User: The target is a polyketide cyclase from Eubacteriales: MESMQKEIAKAFLQGVVTDKVREVYDLYTLPDFKHHNGFFSGDRESLLQGMIQSNEMFPNKKLTIKLAVAESPYVTVFSHVQITEGKEAAVVHIYRFKGEKIAEMWDISQEVSKDSPNKNGVF

The starting binder is a nanobody, numbered sequentially like the target: DVQLVESGGGLVQPGGSLRLSCAASGRIFRLDEMGWFRQAPGKEREFIGAINLSDGRTYYALSEYGRFTISRDNSKNTLYLQMNSLRPEDTAVYYCAAFRIHVSSPGVPGVYWGQGTLVTVSS

Folding the sequences together gives this model.
Amino acid sequence: MESMQKEIAKAFLQGVVTDKVREVYDLYTLPDFKHHNGFFSGDRESLLQGMIQSNEMFPNKKLTIKLAVAESPYVTVFSHVQITEGKEAAVVHIYRFKGEKIAEMWDISQEVSKDSPNKNGVF
Amino acid sequence: DVQLVESGGGLVQPGGSLRLSCAASGRIFRLDEMGWFRQAPGKEREFIGAINLSDGRTYYALSEYGRFTISRDNSKNTLYLQMNSLRPEDTAVYYCAAFRIHVSSPGVPGVYWGQGTLVTVSS
């Protein structure tokens, strides 16, 4: 269960930055999927439309998974998201599953800055 | 709501320069970014670059690196695109956009577009 949920979370996250965003959304999320990103209304459709619009505006995004850990029903994915060279962040996504479908999501990020005093960077 | 009006387009010779302006009005304080996009005949709209409205940091698409510079006049709520060393391939309708973007989702919860201004680069 945890291994499958981890692979689903990674596949979903990789897919949402591409033209397959509607497809992975329909495949991997529950109809009542909700999220806690404060930039959106929290419902399933509002985030989906925002991701579609983002992919149209910024089609060359890159998402690189740095690690994923699971303790069912939760999966945590740490990733590098790059919209373009100067707009990128370290991001943690937390997914709550019901079986093999995503029911709920949280995301927390720290933008990458060249002015950071931390010589280790954000990764 | 937000209104965006581009100006400054026109005919210019290869190697020339042009400065586009985008006058913003309305409730812009709820937006994080302003940026420039363009659409050449028969092609998809592509991102040029943007400025963060709170800290003034700019970021650009890799393909037009170095020839274009974005700046902003906060006192007039005006965004500029300085285009240098223009080439026939730069011929396009140029659009100003104002938006919120969240890197972690990543998504764009809302975007406002201007009407566009045509730039023609021809000998």

Reply: The structures and outcomes here are all predictions, with no measured affinities behind them.

User: What do Gly107Tyr and Val108Tyr do together in the binder's CDR3 loop?

Reply: Predicted affinity is far lower, so the starting design remains the template. Gly107 originally grazes target Phe40, Gly50, Met51 and Ser54, while the Val108 backbone hydrogen-bonds to target Gly50 and Gln53. The variant cannot be placed reliably. Two large rings may crowd this target helix, though neither can be blamed individually.

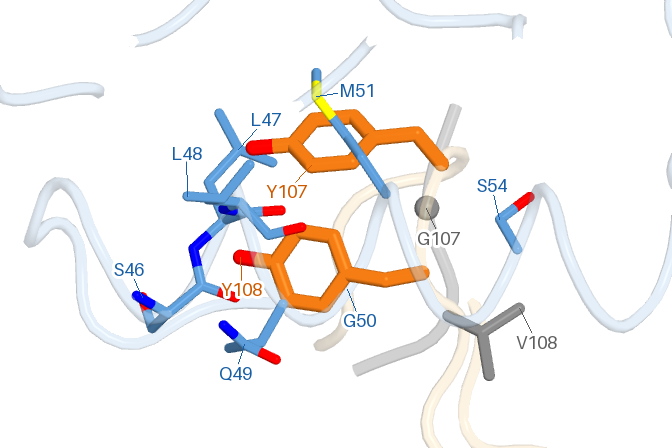
Gly107Tyr and Val108Tyr are overlaid on the earlier pose near target Gly50, Met51 and Ser54, with old side chains gray, new ones orange and target residues blue. In every panel, a dashed line is a polar contact in that particular model; the text counts only contacts that most of the models share.

User: What about Glu33Trp in CDR1 with Ser104Thr in CDR3?

Reply: The calculation strongly disfavors the pair. In the template, Glu33 forms a salt bridge with target Lys87, and Ser104 hydrogen-bonds to target Asp107. Tryptophan removes the charge and threonine adds a branch next to the backbone. Either could matter, but there is no dependable structure to inspect.

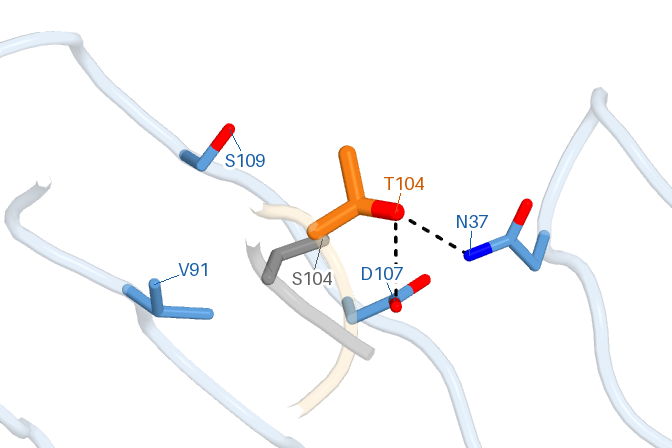
Ser104Thr is shown with target Asn37, Val91, Asp107 and Ser109.

User: How does Pro106Met in CDR3 fare?

Reply: It is expected to help, and it joins the template. Like proline, methionine rests against target Val17 and Val81, but it exchanges target Lys61 and Ile83 for Leu63 and gains a backbone hydrogen bond to target Ser54. A flexible nonpolar chain may fit this hydrophobic pocket better, and removing proline also frees a backbone NH.

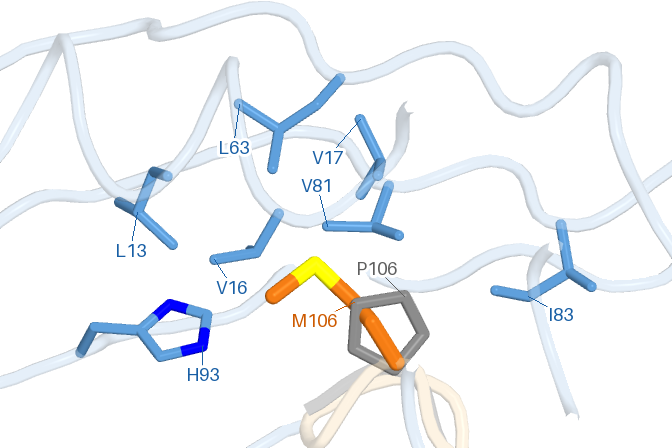
Pro106Met is shown among target Val17, Leu63, Val81 and Ile83.

User: And Val103Tyr, in the same loop?

Reply: Predicted affinity is about the same, so valine stays. Tyrosine keeps valine's contacts, including target Val81, Ile83 and Ala89, and adds a hydrogen bond to target Glu111. Binder Phe37 and Ile101 lose contact with target Phe58, which may offset that gain.

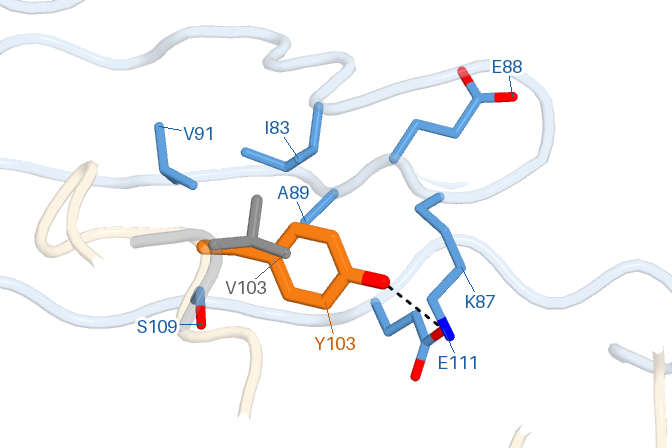
Val103Tyr appears beside target Ile83, Lys87, Ala89 and Glu111.

User: What happens with Tyr59Arg in CDR2?

Reply: It is expected to hurt greatly and is dropped. Tyrosine lies against target Thr84, Gly86 and Lys87, whereas arginine meets target Phe58 and the Met57 backbone. Binder Asp32 also replaces Glu33 as the partner of target Lys87. This rearrangement suggests that the aromatic ring helps seat the nanobody.

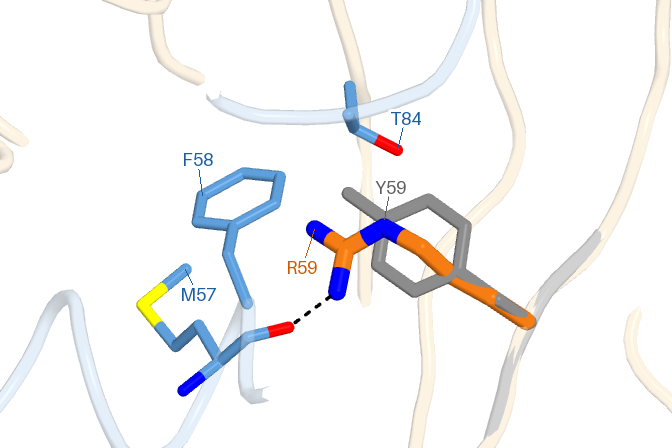
Tyr59Arg is shown near target Met57, Phe58 and Thr84, with the old binder overlaid on the new pose.

User: Back in CDR3, what does His102Ser do?

Reply: The calculation favors it, and the template now carries Ser102 and Met106. Serine preserves histidine's hydrogen bond to target Asn37 and its contact with target Phe39. Nearby, binder Ser104 gains a hydrogen bond to that same asparagine, though Ser105 leaves target Phe40. Removing the rigid ring may let the loop settle more comfortably.

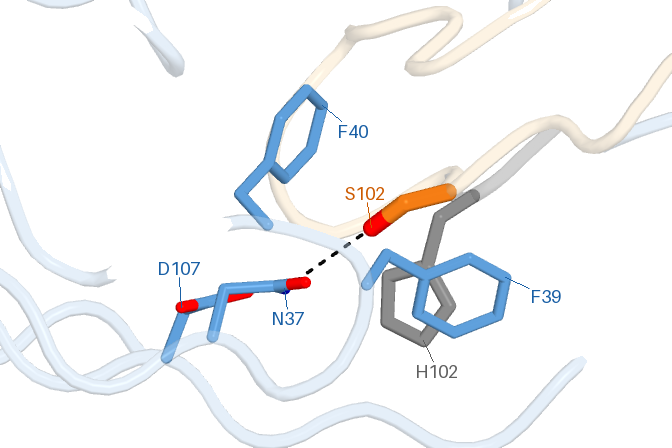
His102Ser is drawn with target Asn37, Phe39, Phe40 and Asp107.

User: How about Arg100Leu nearby?

Reply: By the model, this variant is much less likely to bind, so arginine stays. Arg100 leans on target Phe39, while the leucine variant yields no trustworthy pose. That contact alone does not explain so large a loss, although arginine's flat, charged tip can interact with aromatic rings in ways leucine cannot.

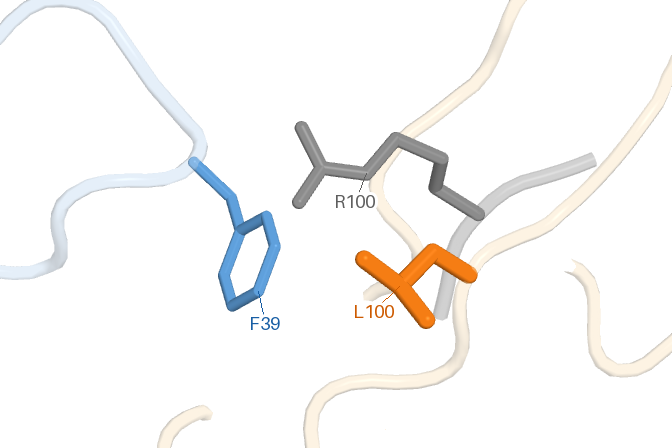
Arg100Leu is shown beside target Phe39.

User: And Arg100Gln combined with Val111Pro?

Reply: Predicted affinity is lower, and neither is kept. Gln100 still touches target Phe39, and Pro111 retains valine's contacts with target Gln53 and Met57. However, hydrogen bonds vanish between binder Ser104 and target Asn37, and between the binder's Ser105 backbone and target Asp107. Either mutation might be disturbing the loop between them.

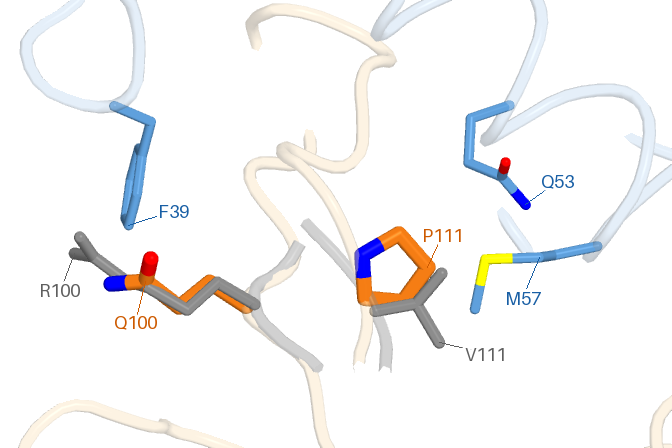
Arg100Gln and Val111Pro appear with target Phe39, Gln53 and Met57.

User: What does the Gly107Ala trial show?

Reply: The calculation is essentially indifferent, and glycine stays. Alanine makes firmer contact with target Phe40, Gly50 and Met51, while binder Ser105 loses touch with target Asn37. There seems to be room for a methyl group, but no net reward.

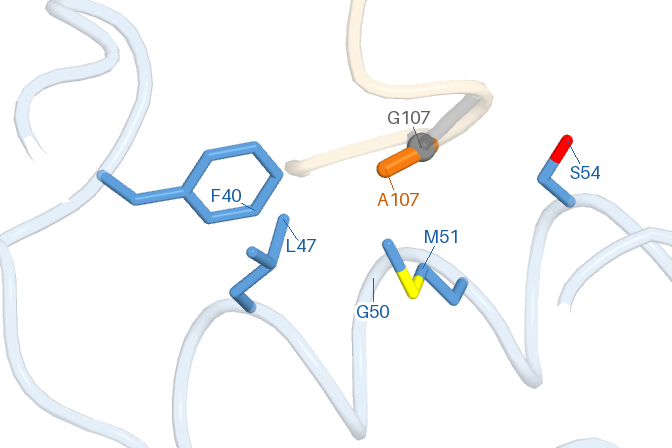
Gly107Ala is shown among target Phe40, Gly50, Met51 and Ser54.

User: What about Phe99Pro, near the start of CDR3?

Reply: It is heavily disfavored by the calculation and is discarded. Phe99 sits against target Met57 and Phe58, and with proline no reliable complex emerges. Losing the aromatic cover on this hydrophobic patch, constraining the base of the loop, or both could be responsible.

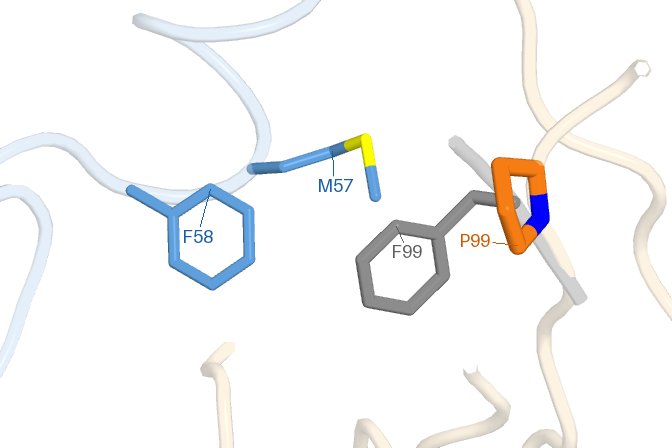
Phe99Pro is overlaid on the earlier pose beside target Met57 and Phe58.

User: How does Ser104Tyr compare with the template?

Reply: Its predicted affinity is much lower, so serine remains. Serine hydrogen-bonds to target Asn37 and Asp107 and, through its backbone, to target His93. Tyrosine touches target Phe39, Val91, Asp107 and Ser109 but makes none of those bonds. The bulky ring probably disrupts a polar network that extra packing cannot replace.

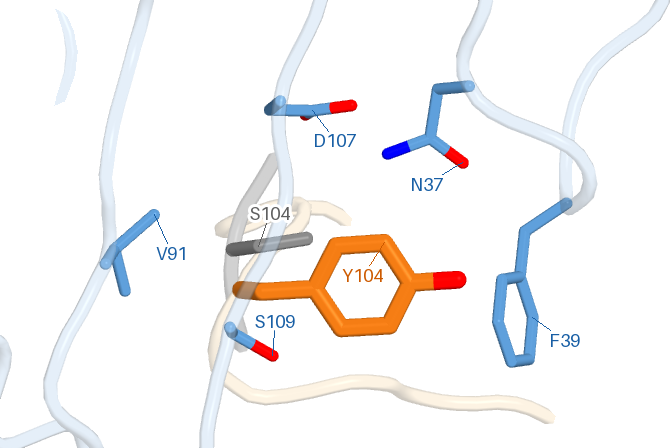
Ser104Tyr is drawn with target Asn37, Phe39, Val91 and Asp107.

User: And Glu33Tyr on its own?

Reply: It is expected to hurt and is not adopted. Tyrosine only brushes target Thr84 and Lys87, giving up glutamate's salt bridge. Binder Asp32 picks up the lysine, but binder Phe47 and Tyr59 lose some packing. An acid at position 33 appears to hold this side in a better arrangement.

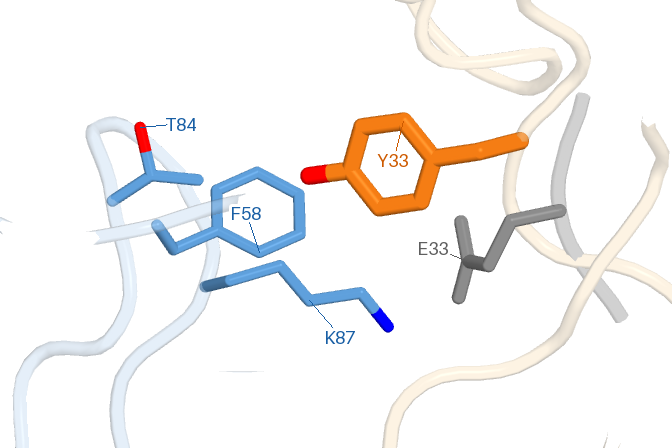
Glu33Tyr appears near target Phe58, Thr84 and Lys87.

User: What if Glu33Asp comes with Val108Ser?

Reply: Predicted affinity hardly moves, and the template is unchanged. Aspartate preserves the salt bridge to target Lys87. Ser108 keeps the backbone hydrogen bonds to target Gly50 and Gln53, and trades packing against target Gln53 and Met57 for another hydrogen bond to that glutamine. Conserving the charge and backbone bonds may be why the pair is tolerated.

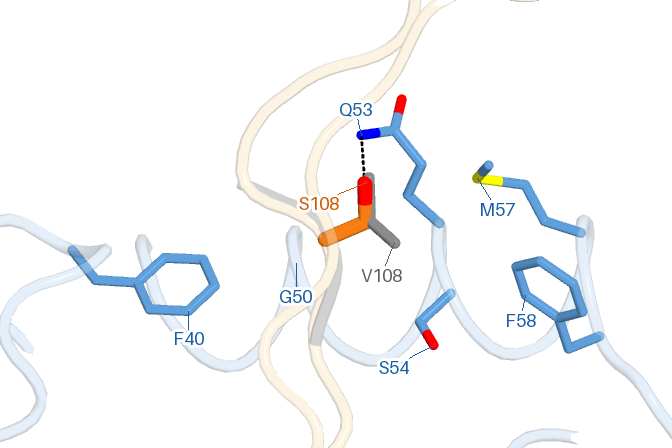
Val108Ser is shown with target Gly50, Gln53, Ser54 and Met57.

User: What does Ser104Glu do?

Reply: By the model, it is about as likely to bind, so serine stays. Glutamate keeps the hydrogen bonds to target Asn37 and His93 and gains one to target Ser109. These may compensate for losing the bond to target Asp107 and bringing a like charge near it. Unlike tyrosine, it still takes part in the polar network.

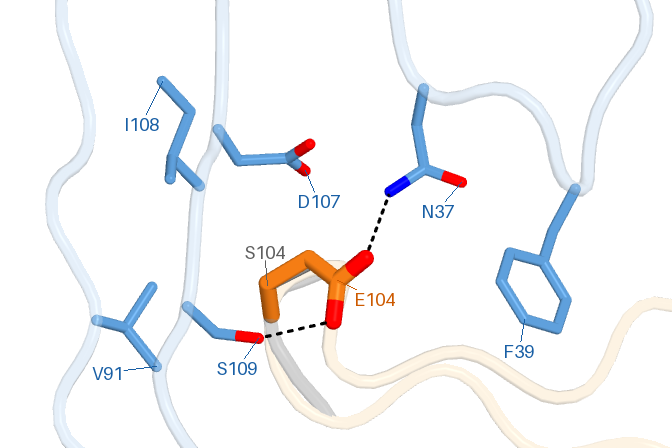
Ser104Glu is drawn among target Asn37, Val91, Asp107 and Ser109.

User: How does Tyr59Trp fare?

Reply: It is expected neither to help nor to hurt, and tyrosine is retained. Tryptophan keeps the contacts with target Thr84, Gly86 and Lys87 and also reaches target Phe58 and Ile83. Set beside the arginine trial, this suggests that an aromatic face matters here, while a larger one adds little.

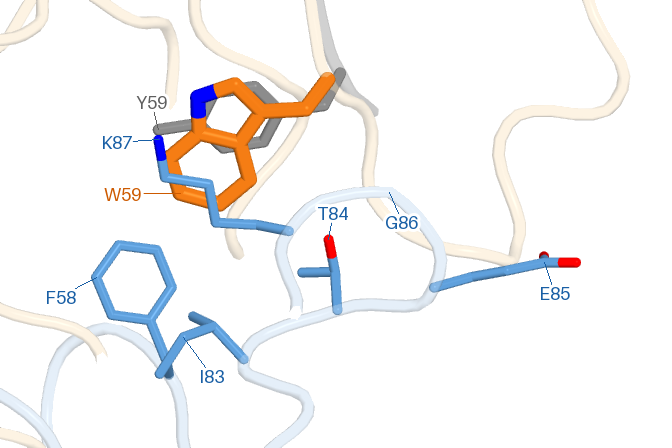
Tyr59Trp appears with target Phe58, Ile83, Thr84, Gly86 and Lys87.

User: What about Gly107Asp?

Reply: The calculation disfavors it, so glycine stays again. Where glycine makes only light contact, aspartate presses against target Phe40, Leu47, Gly50 and Met51. It hydrogen-bonds to target Asn37, but binder Ser102 loses its own bond there. The likely cost is putting a charge in a largely nonpolar spot, close to the target's negatively charged Asp107.

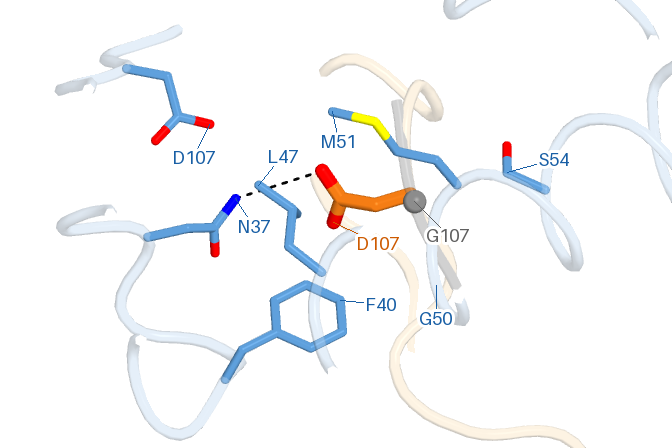
Binder Gly107Asp is shown with target Asn37, Phe40, Met51 and Asp107.

User: And Ser102Glu?

Reply: Predicted affinity is roughly level, and the template keeps serine. Glutamate maintains the hydrogen bond to target Asn37 and the contact with target Phe39, and extends to target Phe40. Its charge sits near target Asp107, which loses its bond to the binder's Ser105 backbone, so gains and losses may cancel.

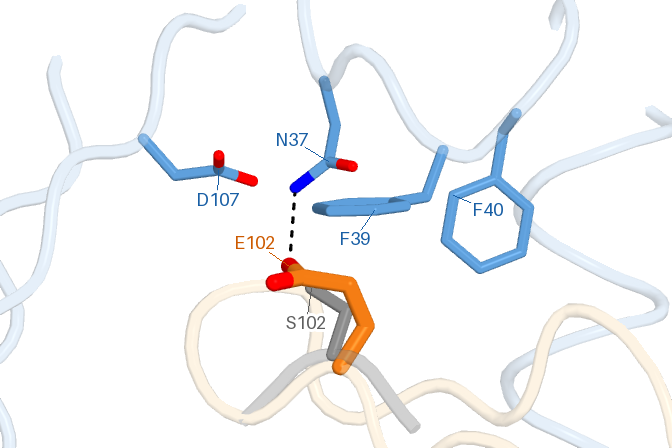
Ser102Glu is drawn beside target Asn37, Phe39, Phe40 and Asp107.

User: What do Ile101Leu and Pro109Thr do together in CDR3?

Reply: Predicted affinity is higher, and both enter the template. Leu101 keeps isoleucine's contact with target Ile83 and swaps target Phe58 for Lys87. Thr109, like proline, lies against target Phe39 and Phe40. Binder Arg100 gains a hydrogen bond to the target's Gly38 backbone and Ser105 gains one to target Asp107, while binder Ser102 and Ser104 lose theirs to target Asn37. The loop may be seated better overall, but neither mutation can be credited alone.

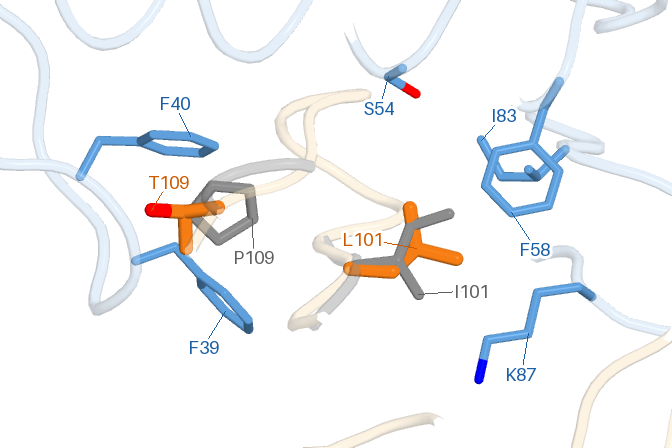
Ile101Leu and Pro109Thr appear with target Phe39, Phe40, Phe58, Ile83 and Lys87.

User: Which design is best overall?

Reply: The one carrying Ile101Leu, His102Ser, Pro106Met and Pro109Thr, all in CDR3. Its interface is modelled with confidence, and its predicted affinity is far higher than the starting design's.

Its sequence is: DVQLVESGGGLVQPGGSLRLSCAASGRIFRLDEMGWFRQAPGKEREFIGAINLSDGRTYYALSEYGRFTISRDNSKNTLYLQMNSLRPEDTAVYYCAAFRLSVSSMGVTGVYWGQGTLVTVSS

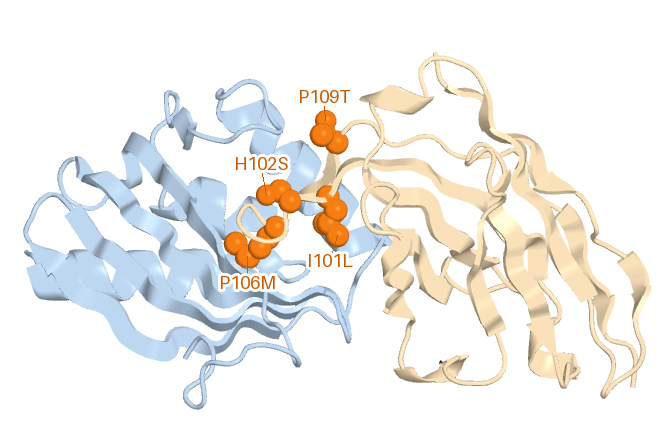
The final complex shows the target in pale blue and the binder in pale orange, with side chains that differ from the start as orange spheres.

User: What does this target want from a binder?

Reply: The predictions favor a CDR3 that combines hydrophobic packing with hydrogen bonding. Binder Met106 and Val103 cover the nonpolar surface around target Val17, Leu63, Val81 and Ile83. Binder positions 102 and 104 suit polar side chains without rings, with serine or glutamate doing about equally well. Position 107 suits glycine or alanine, next to the backbone bond from binder residue 108 to target Gly50. Leu101 and Thr109 are favored as a pair.

Around that core, the predictions favor keeping binder Phe99 on target Met57 and Phe58, Arg100 on target Phe39, an aromatic residue at binder position 59, and an acid at binder position 33 facing target Lys87. In the binder, they argue against proline at 99, leucine at 100, arginine at 59, tyrosine at 33 or 104, aspartate at 107, and paired tyrosines at 107 and 108. Larger side chains that merely add contacts often leave predicted affinity unchanged.